# Substitutions in a minibinder against the molybdopterin synthase catalytic subunit

Target, a bacterial molybdopterin synthase catalytic subunit: MTEAALDLGELLRAVQSPEHGGIACFLGTVRNHHGGREVLRLEYSAYGPMVEAECARIVAEAEARWQVAVALRHRIGRLEIGDTAVAVVAASAHRDEAFVACRHVIEELKRRVPIWKREVFADGTVEWVGSGSAGQLDSGSTGQRDSEFHVTGALGGTSR

Starting design, a 64-residue minibinder: SRQERIRMTKNSIRFVKEPYDMVKLYLETHAGDMSKAGKKEGRDFLAFNAAEIASLEAELAALQ

The site centred on three aromatic target residues: Tyr47, Trp116 and Trp128. Binder helix 1 ran from Trp128 past Trp116 to Tyr47 and Met50. Helix 2 also met Tyr47, which formed a hydrogen bond with the backbone of binder Gly38. All structures and binding outcomes were computed, not measured.

## Trial 1: F45Y

F45Y was predicted to be binding-neutral. In binder helix 2, Phe45 had rested against target Ala46, Tyr47 and Trp116. Tyrosine, which adds a hydroxyl to the ring, lost Trp116 as the binder shifted, while binder Met22 reached target Met50. These changes may have offset each other, and the starting design remained the running best.

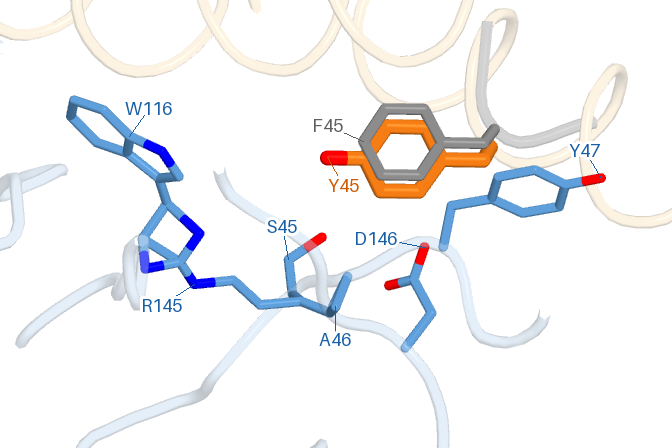
F45Y is shown with the old side chain in gray, the new one in orange and target residues, including Ala46, Tyr47 and Trp116, in blue. Only one of the repeated predictions is pictured each time, with dashes for its possible hydrogen bonds; the text follows the consensus of the predictions, so the two can differ.

## Trial 2: F45L

The F45L variant was predicted to bind far more tightly than the running best. Leucine gave up target Ala46 but kept Tyr47 and Trp116. Elsewhere, binder Met22 gained target Met50, and binder Phe48 gained target Trp128. A smaller aliphatic side chain probably fitted here better than either aromatic ring, letting helix 2 settle against the target. F45L was carried forward.

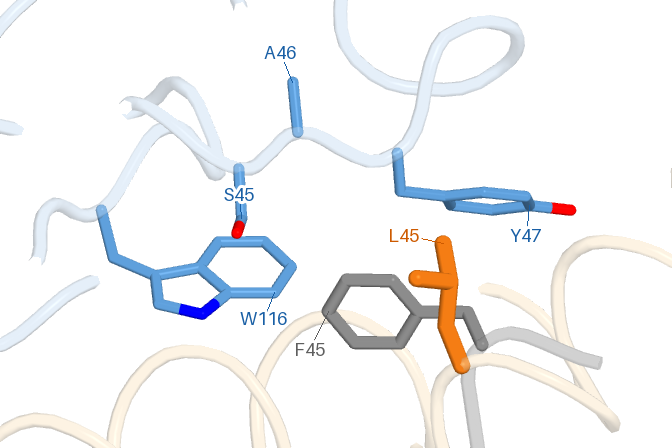
F45L is shown with target Ser45, Ala46, Tyr47 and Trp116.

## Trial 3: F15A/M34L

With F15A/M34L installed, the design was expected to be a superior binder. In helix 1, Ala15 kept target Trp128 and Val129 but lost Gly130. In the loop, Met34 had leaned on target Tyr47, whereas leucine only grazed Tyr47 and Pro49.

The binder moved, and its Val16 gained packing and a backbone hydrogen bond with target Trp116, although its Met22 lost target Met50 and Val113. Removing the bulky ring may have let helix 1 reseat, but neither substitution was tested alone. Both were carried forward.

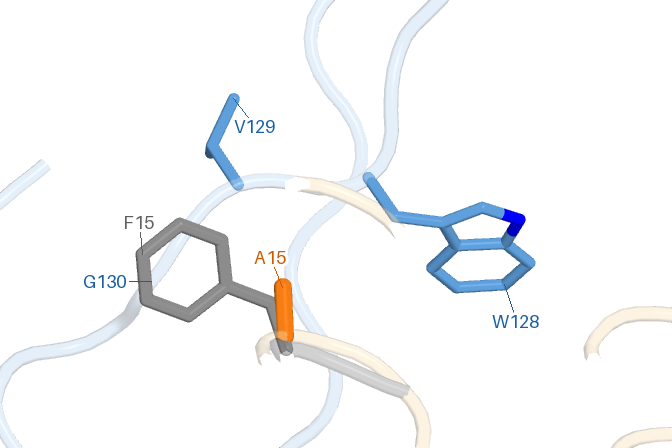
F15A is shown with target Trp128, Val129 and Gly130.

## Trial 4: P19Q/V23T/L27M

Modelling estimated that P19Q/V23T/L27M, all in helix 1, boosted binding. Pro19 had contacted target Pro114, Ile115 and Trp116. Glutamine kept Trp116 and hydrogen-bonded to both the backbone and side chain of target Ser45. Thr23 retained target Tyr47 but lost valine's contacts with Pro114 and Trp116, and Met27 met Tyr47 as leucine had.

In the shifted complex, binder Met8 gained target Arg37 and Glu127, and binder Ser12 gained target Trp128, while binder Val16 released Trp116. The new hydrogen bonds and the removal of a helix-straining proline plausibly helped, though the individual effects were not separated. All three substitutions were carried forward.

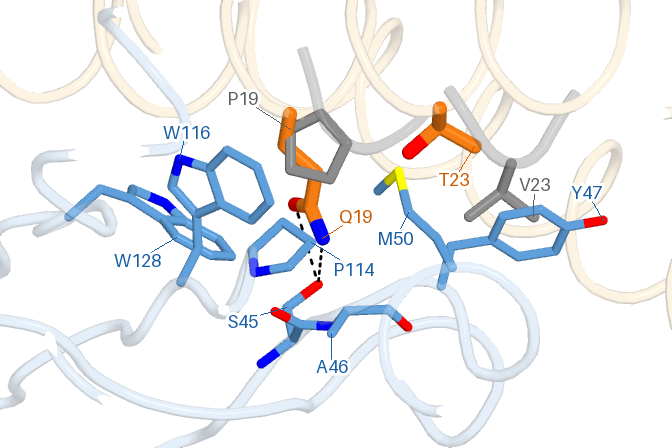
P19Q and V23T are shown near target Ser45, Tyr47, Pro114 and Trp116.

## Trial 5: E18H/M22V/F48Y

Given E18H/M22V/F48Y, predicted binding stayed about level. Despite a shift, each position kept its target partners: Trp116 for His18, Met50 and Trp116 for Val22, and Trp128 for Tyr48. The replacements apparently supplied equivalent packing, and the running best was unchanged.

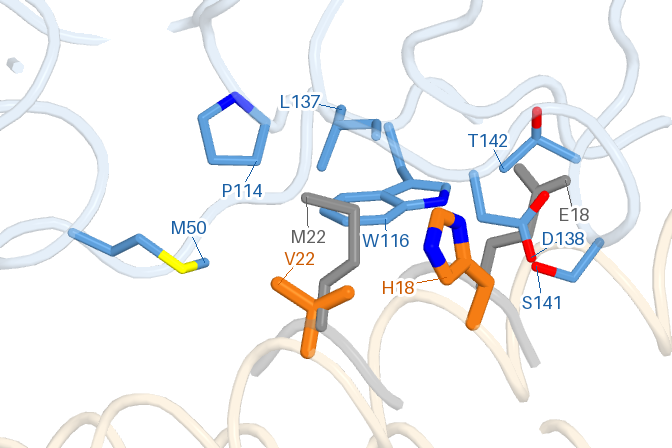
M22V and E18H are shown near target Met50, Pro114 and Trp116.

## Trial 6: G42E

G42E was a large loss for predicted binding and was discarded. In helix 2, Gly42 had only brushed target Tyr47. Glutamate pressed against that ring, and binder Met27 lost its contact with it. A long, charged side chain probably crowded the space that glycine had left for the tyrosine.

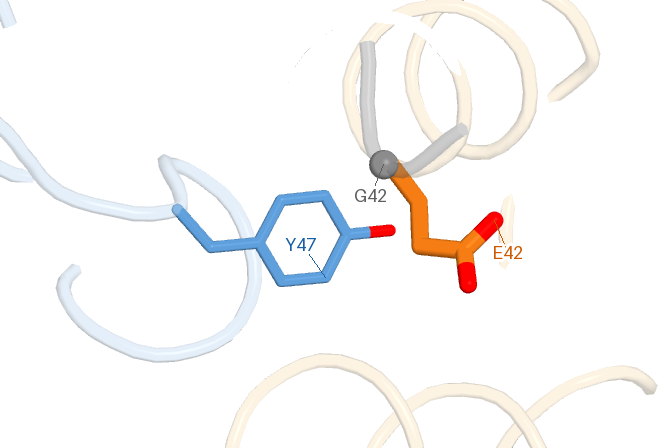
G42E is shown with target Tyr47.

## Trial 7: E18F/D21F/E52R

The E18F/D21F/E52R variant was predicted to bind more loosely than the running best and was dropped. Binder position 18 exchanged target Trp116 for Ala134, Leu137 and Phe149, while position 21 had no lasting contact before or after. In helix 2, Glu52 had packed against and hydrogen-bonded to target Trp128. Arginine lost both interactions and brought a positive charge near target Arg118, which may have outweighed the new hydrophobic contacts.

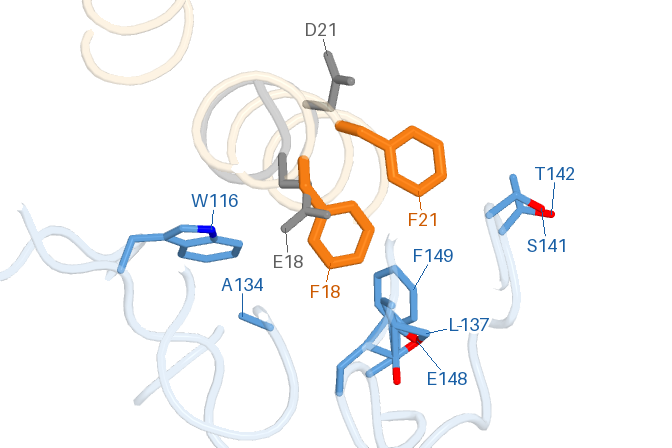
E18F and D21F are shown with target Trp116, Ala134, Leu137 and Phe149.

## Trial 8: E41A

With E41A installed, the design was expected to be a roughly equivalent binder. In helix 2, Glu41 had lain against target Tyr47 and hydrogen-bonded to the backbone of Gly48. Alanine kept only a faint touch on Tyr47, and a shift brought binder Arg5 onto target Thr125. The glutamate's interactions thus appeared dispensable or readily compensated. The running best stood.

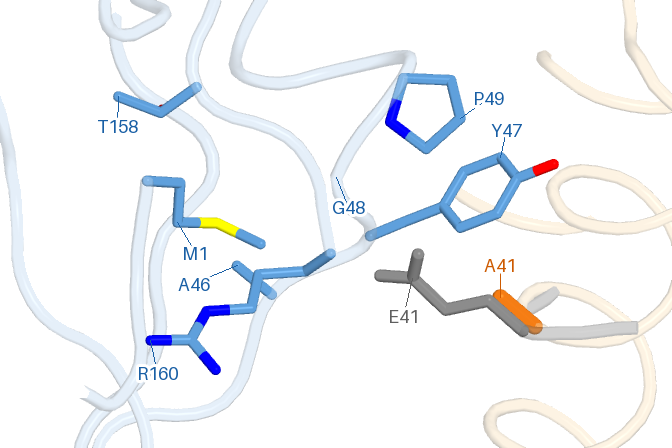
E41A is shown near target Tyr47, Gly48 and Pro49.

## Trial 9: R5L/Q19M

Modelling estimated that R5L/Q19M left binding essentially unchanged, and the pair was not adopted. Early in helix 1, Leu5 reached target Thr125, where arginine had made no stable contact. Met19 lost the hydrogen bonds to target Ser45 but still touched Ser45 and Trp116, and added Trp128. Extra nonpolar packing in the repositioned binder may have made up for the lost bonds.

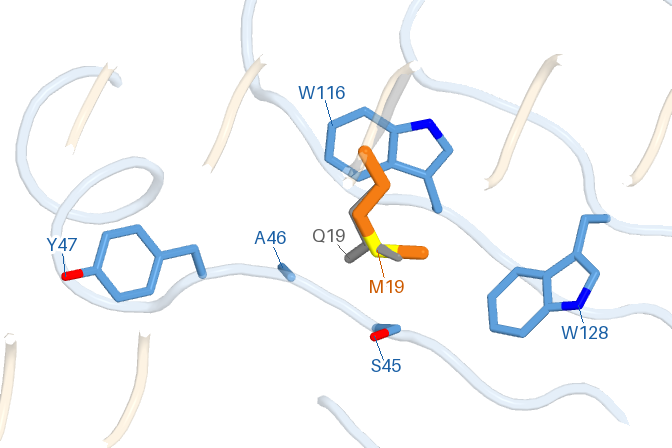
Q19M is shown near target Ser45, Trp116 and Trp128.

## Trial 10: E18L

Computed binding stayed about level with E18L. Leucine kept this helix 1 position against target Trp116 and, as the binder moved, added Ala134 and Leu137. Those extra contacts seemed to be worth little, and the running best retained Glu18.

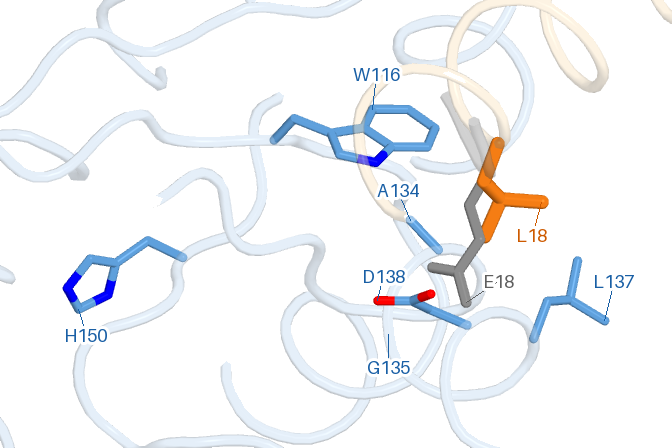
E18L is shown near target Trp116, Ala134 and Leu137.

## Trial 11: Q19L/T29R/A31P

Q19L/T29R/A31P was a loss for predicted binding and was not kept. Binder Leu19 retained target Trp116 but lost all contact with Ser45, and a shift brought binder Met22 to target Pro114. Positions 29 and 31, late in helix 1, had no consistent target partner in either design. Losing Ser45 could explain the result, as could distortion of the helix by proline.

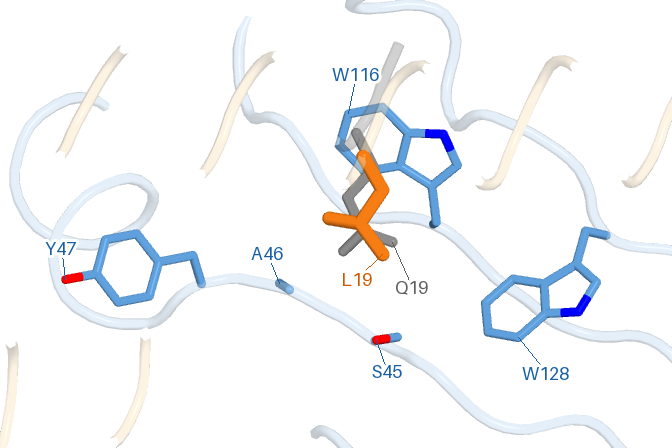
Q19L is shown with target Ser45, Tyr47 and Trp116.

## Trial 12: Q19I/E41D

The Q19I/E41D variant was predicted to bind far more loosely than the running best and was rejected. Binder Ile19 contacted target Trp116 and Trp128 but not Ser45. The shorter Asp41 lost the hydrogen bond to target Gly48 and scarcely reached Tyr47. Because E41A had tolerated similar losses, the cause more likely lay in the β-branched isoleucine, a poorly placed aspartate charge or their combination.

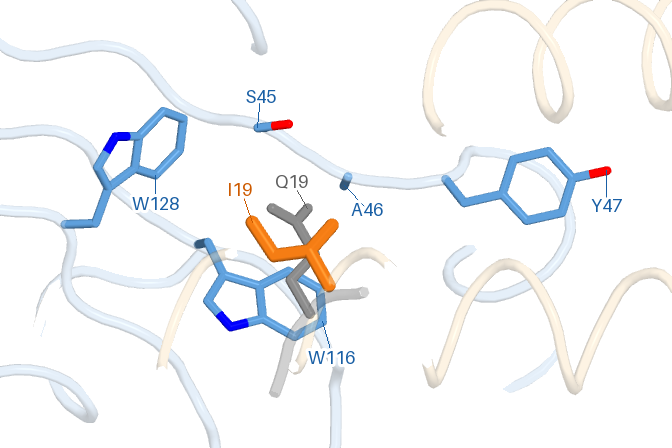
Q19I is shown with target Ser45, Trp116 and Trp128.

## Trial 13: E41N/E52L

With E41N/E52L installed in helix 2, the design was expected to be a far inferior binder. Asn41 and Leu52 still touched target Tyr47 and Trp128, respectively, but the hydrogen bonds to Gly48 and Trp128 disappeared. As the binder moved, its Gln19 lost the bond to the target Ser45 backbone and its Phe48 left Trp128. Removing both polar anchors may have unseated the helix. Neither substitution was kept.

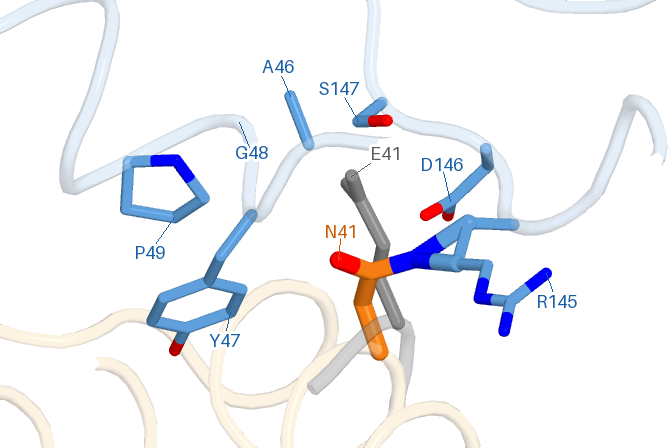
E41N is shown near target Tyr47, Gly48 and Pro49.

## Trial 14: Q19H

Modelling estimated that Q19H did not appreciably change binding. Binder His19 lost the hydrogen bond to the backbone of target Ser45 but kept the one to its side chain, and lay against Ser45, Ala46 and Trp116. Binder Met22 also gained target Pro114. The polar ring seemed an adequate stand-in for glutamine, which remained in the running best.

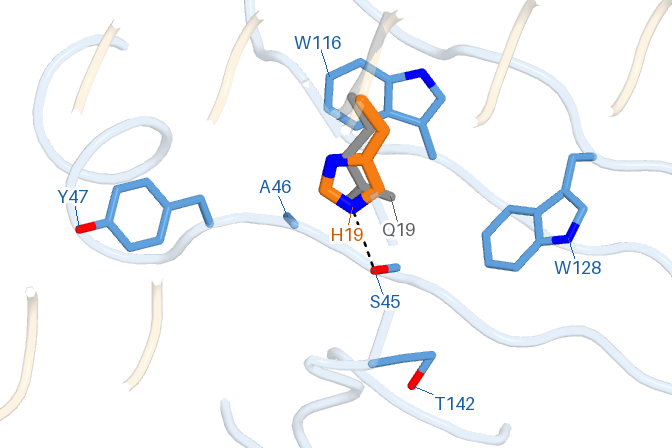
Q19H is shown near target Ser45, Ala46 and Trp116.

## Trial 15: M8K/G42V

Given M8K/G42V, predicted binding dropped steeply, and the pair was discarded. Binder Met8 had rested on target Arg37, Phe121 and Glu127, and binder Gly42 had skimmed target Tyr47. The variant could not be placed reliably on the target, so no new contacts could explain the result. Crowding by valine would be consistent with G42E, although lysine near the positive Arg37 may also have hurt.

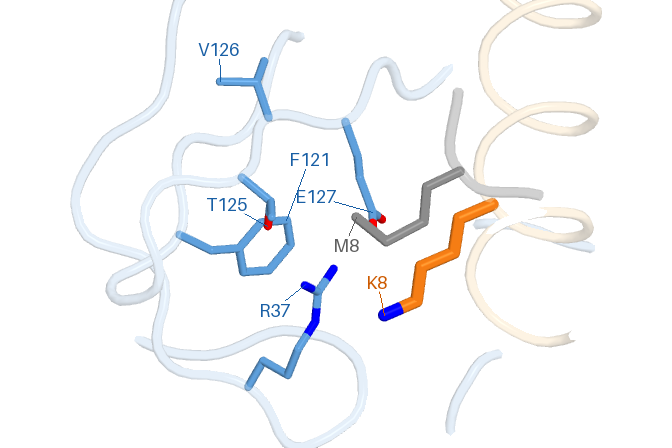
M8K is shown with target Arg37, Phe121 and Glu127.

## Trial 16: Q19L/L25R/A31P

Q19L/L25R/A31P was computed to be a loss for binding and was set aside. Binder Leu19 again kept target Trp116 without Ser45, while binder Arg5 gained target Thr125. Helix 1 positions 25 and 31 made no persistent target contact before or after. The resemblance to trial 11 pointed to the shared Q19L and A31P, without distinguishing between them.

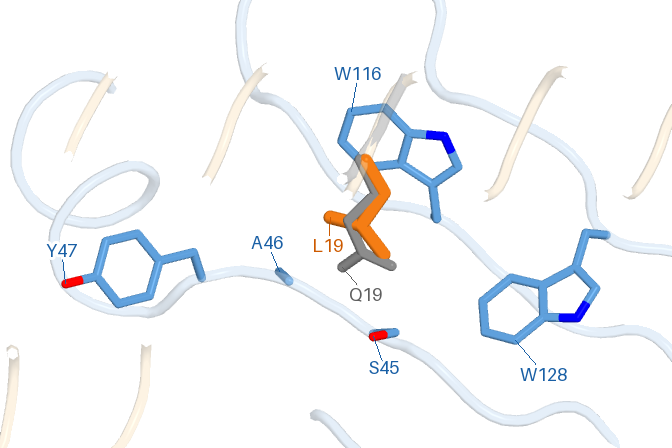
Q19L is shown with target Ser45, Trp116 and Trp128.

## Trial 17: D21K/Y26L/D44N

The D21K/Y26L/D44N variant was predicted to bind much more weakly than the running best and was not kept. In helix 1, Tyr26 had spanned target Tyr47, Pro49 and Met50. Leucine lost Pro49, and binder Glu18 moved off target Trp116. Binder positions 21 and 44 still lacked stable target contacts. Loss of the broad aromatic ring was a plausible cause, though the binder's charge also became more positive.

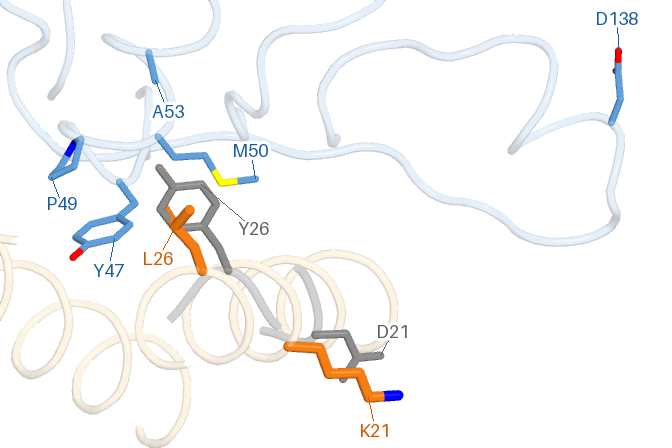
Y26L and D21K are shown with target Tyr47, Pro49 and Met50.

## The best design and what the target favors

The best design overall came from trial 4. It carried F15A/P19Q/V23T/L27M/M34L/F45L and was predicted to bind far better than the starting design.

Final sequence: SRQERIRMTKNSIRAVKEQYDMTKLYMETHAGDLSKAGKKEGRDLLAFNAAEIASLEAELAALQ

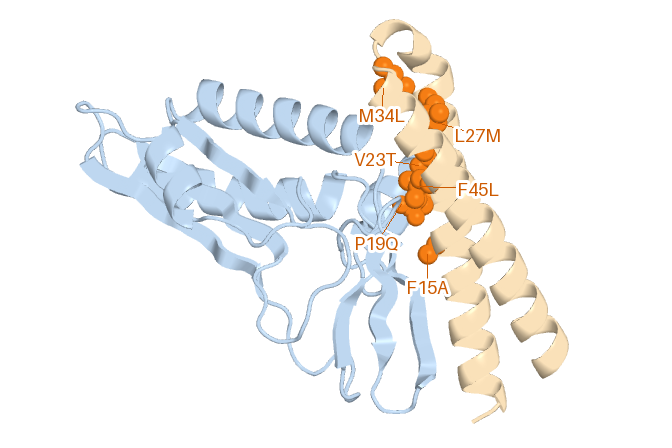
The final complex is shown with the target in pale blue, the binder in pale orange and the side chains that differ from the start as orange spheres.

The predictions favored a binder fitted closely around the target's three aromatic residues. Target Tyr47 was surrounded by binder Thr23, Tyr26, Met27, Glu41 and Leu45, with a hydrogen bond to the Gly38 backbone. Target Trp116 met binder Glu18, Gln19, Met22 and the Ala15 backbone. Target Trp128 was held by binder Ser12, Ala15, Val16, Phe48 and Glu52.

The clearest preferences in the binder, each isolated by a single substitution, were leucine over an aromatic ring at 45 and glycine over glutamate at 42. Position 19 appeared to need a side chain that reached target Ser45, as glutamine, histidine and methionine did. Combined substitutions supported, less directly, a small residue at 15, a broad aromatic at 26 and a hydrogen-bonding glutamate at 52. Position 18 tolerated leucine and position 41 alanine, without benefit.

The predictions argued against bulk at 42. With less certainty, they also disfavored leucine or isoleucine at 19, proline at 31, aspartate or asparagine at 41, and positive charge beside target Arg37 or Arg118.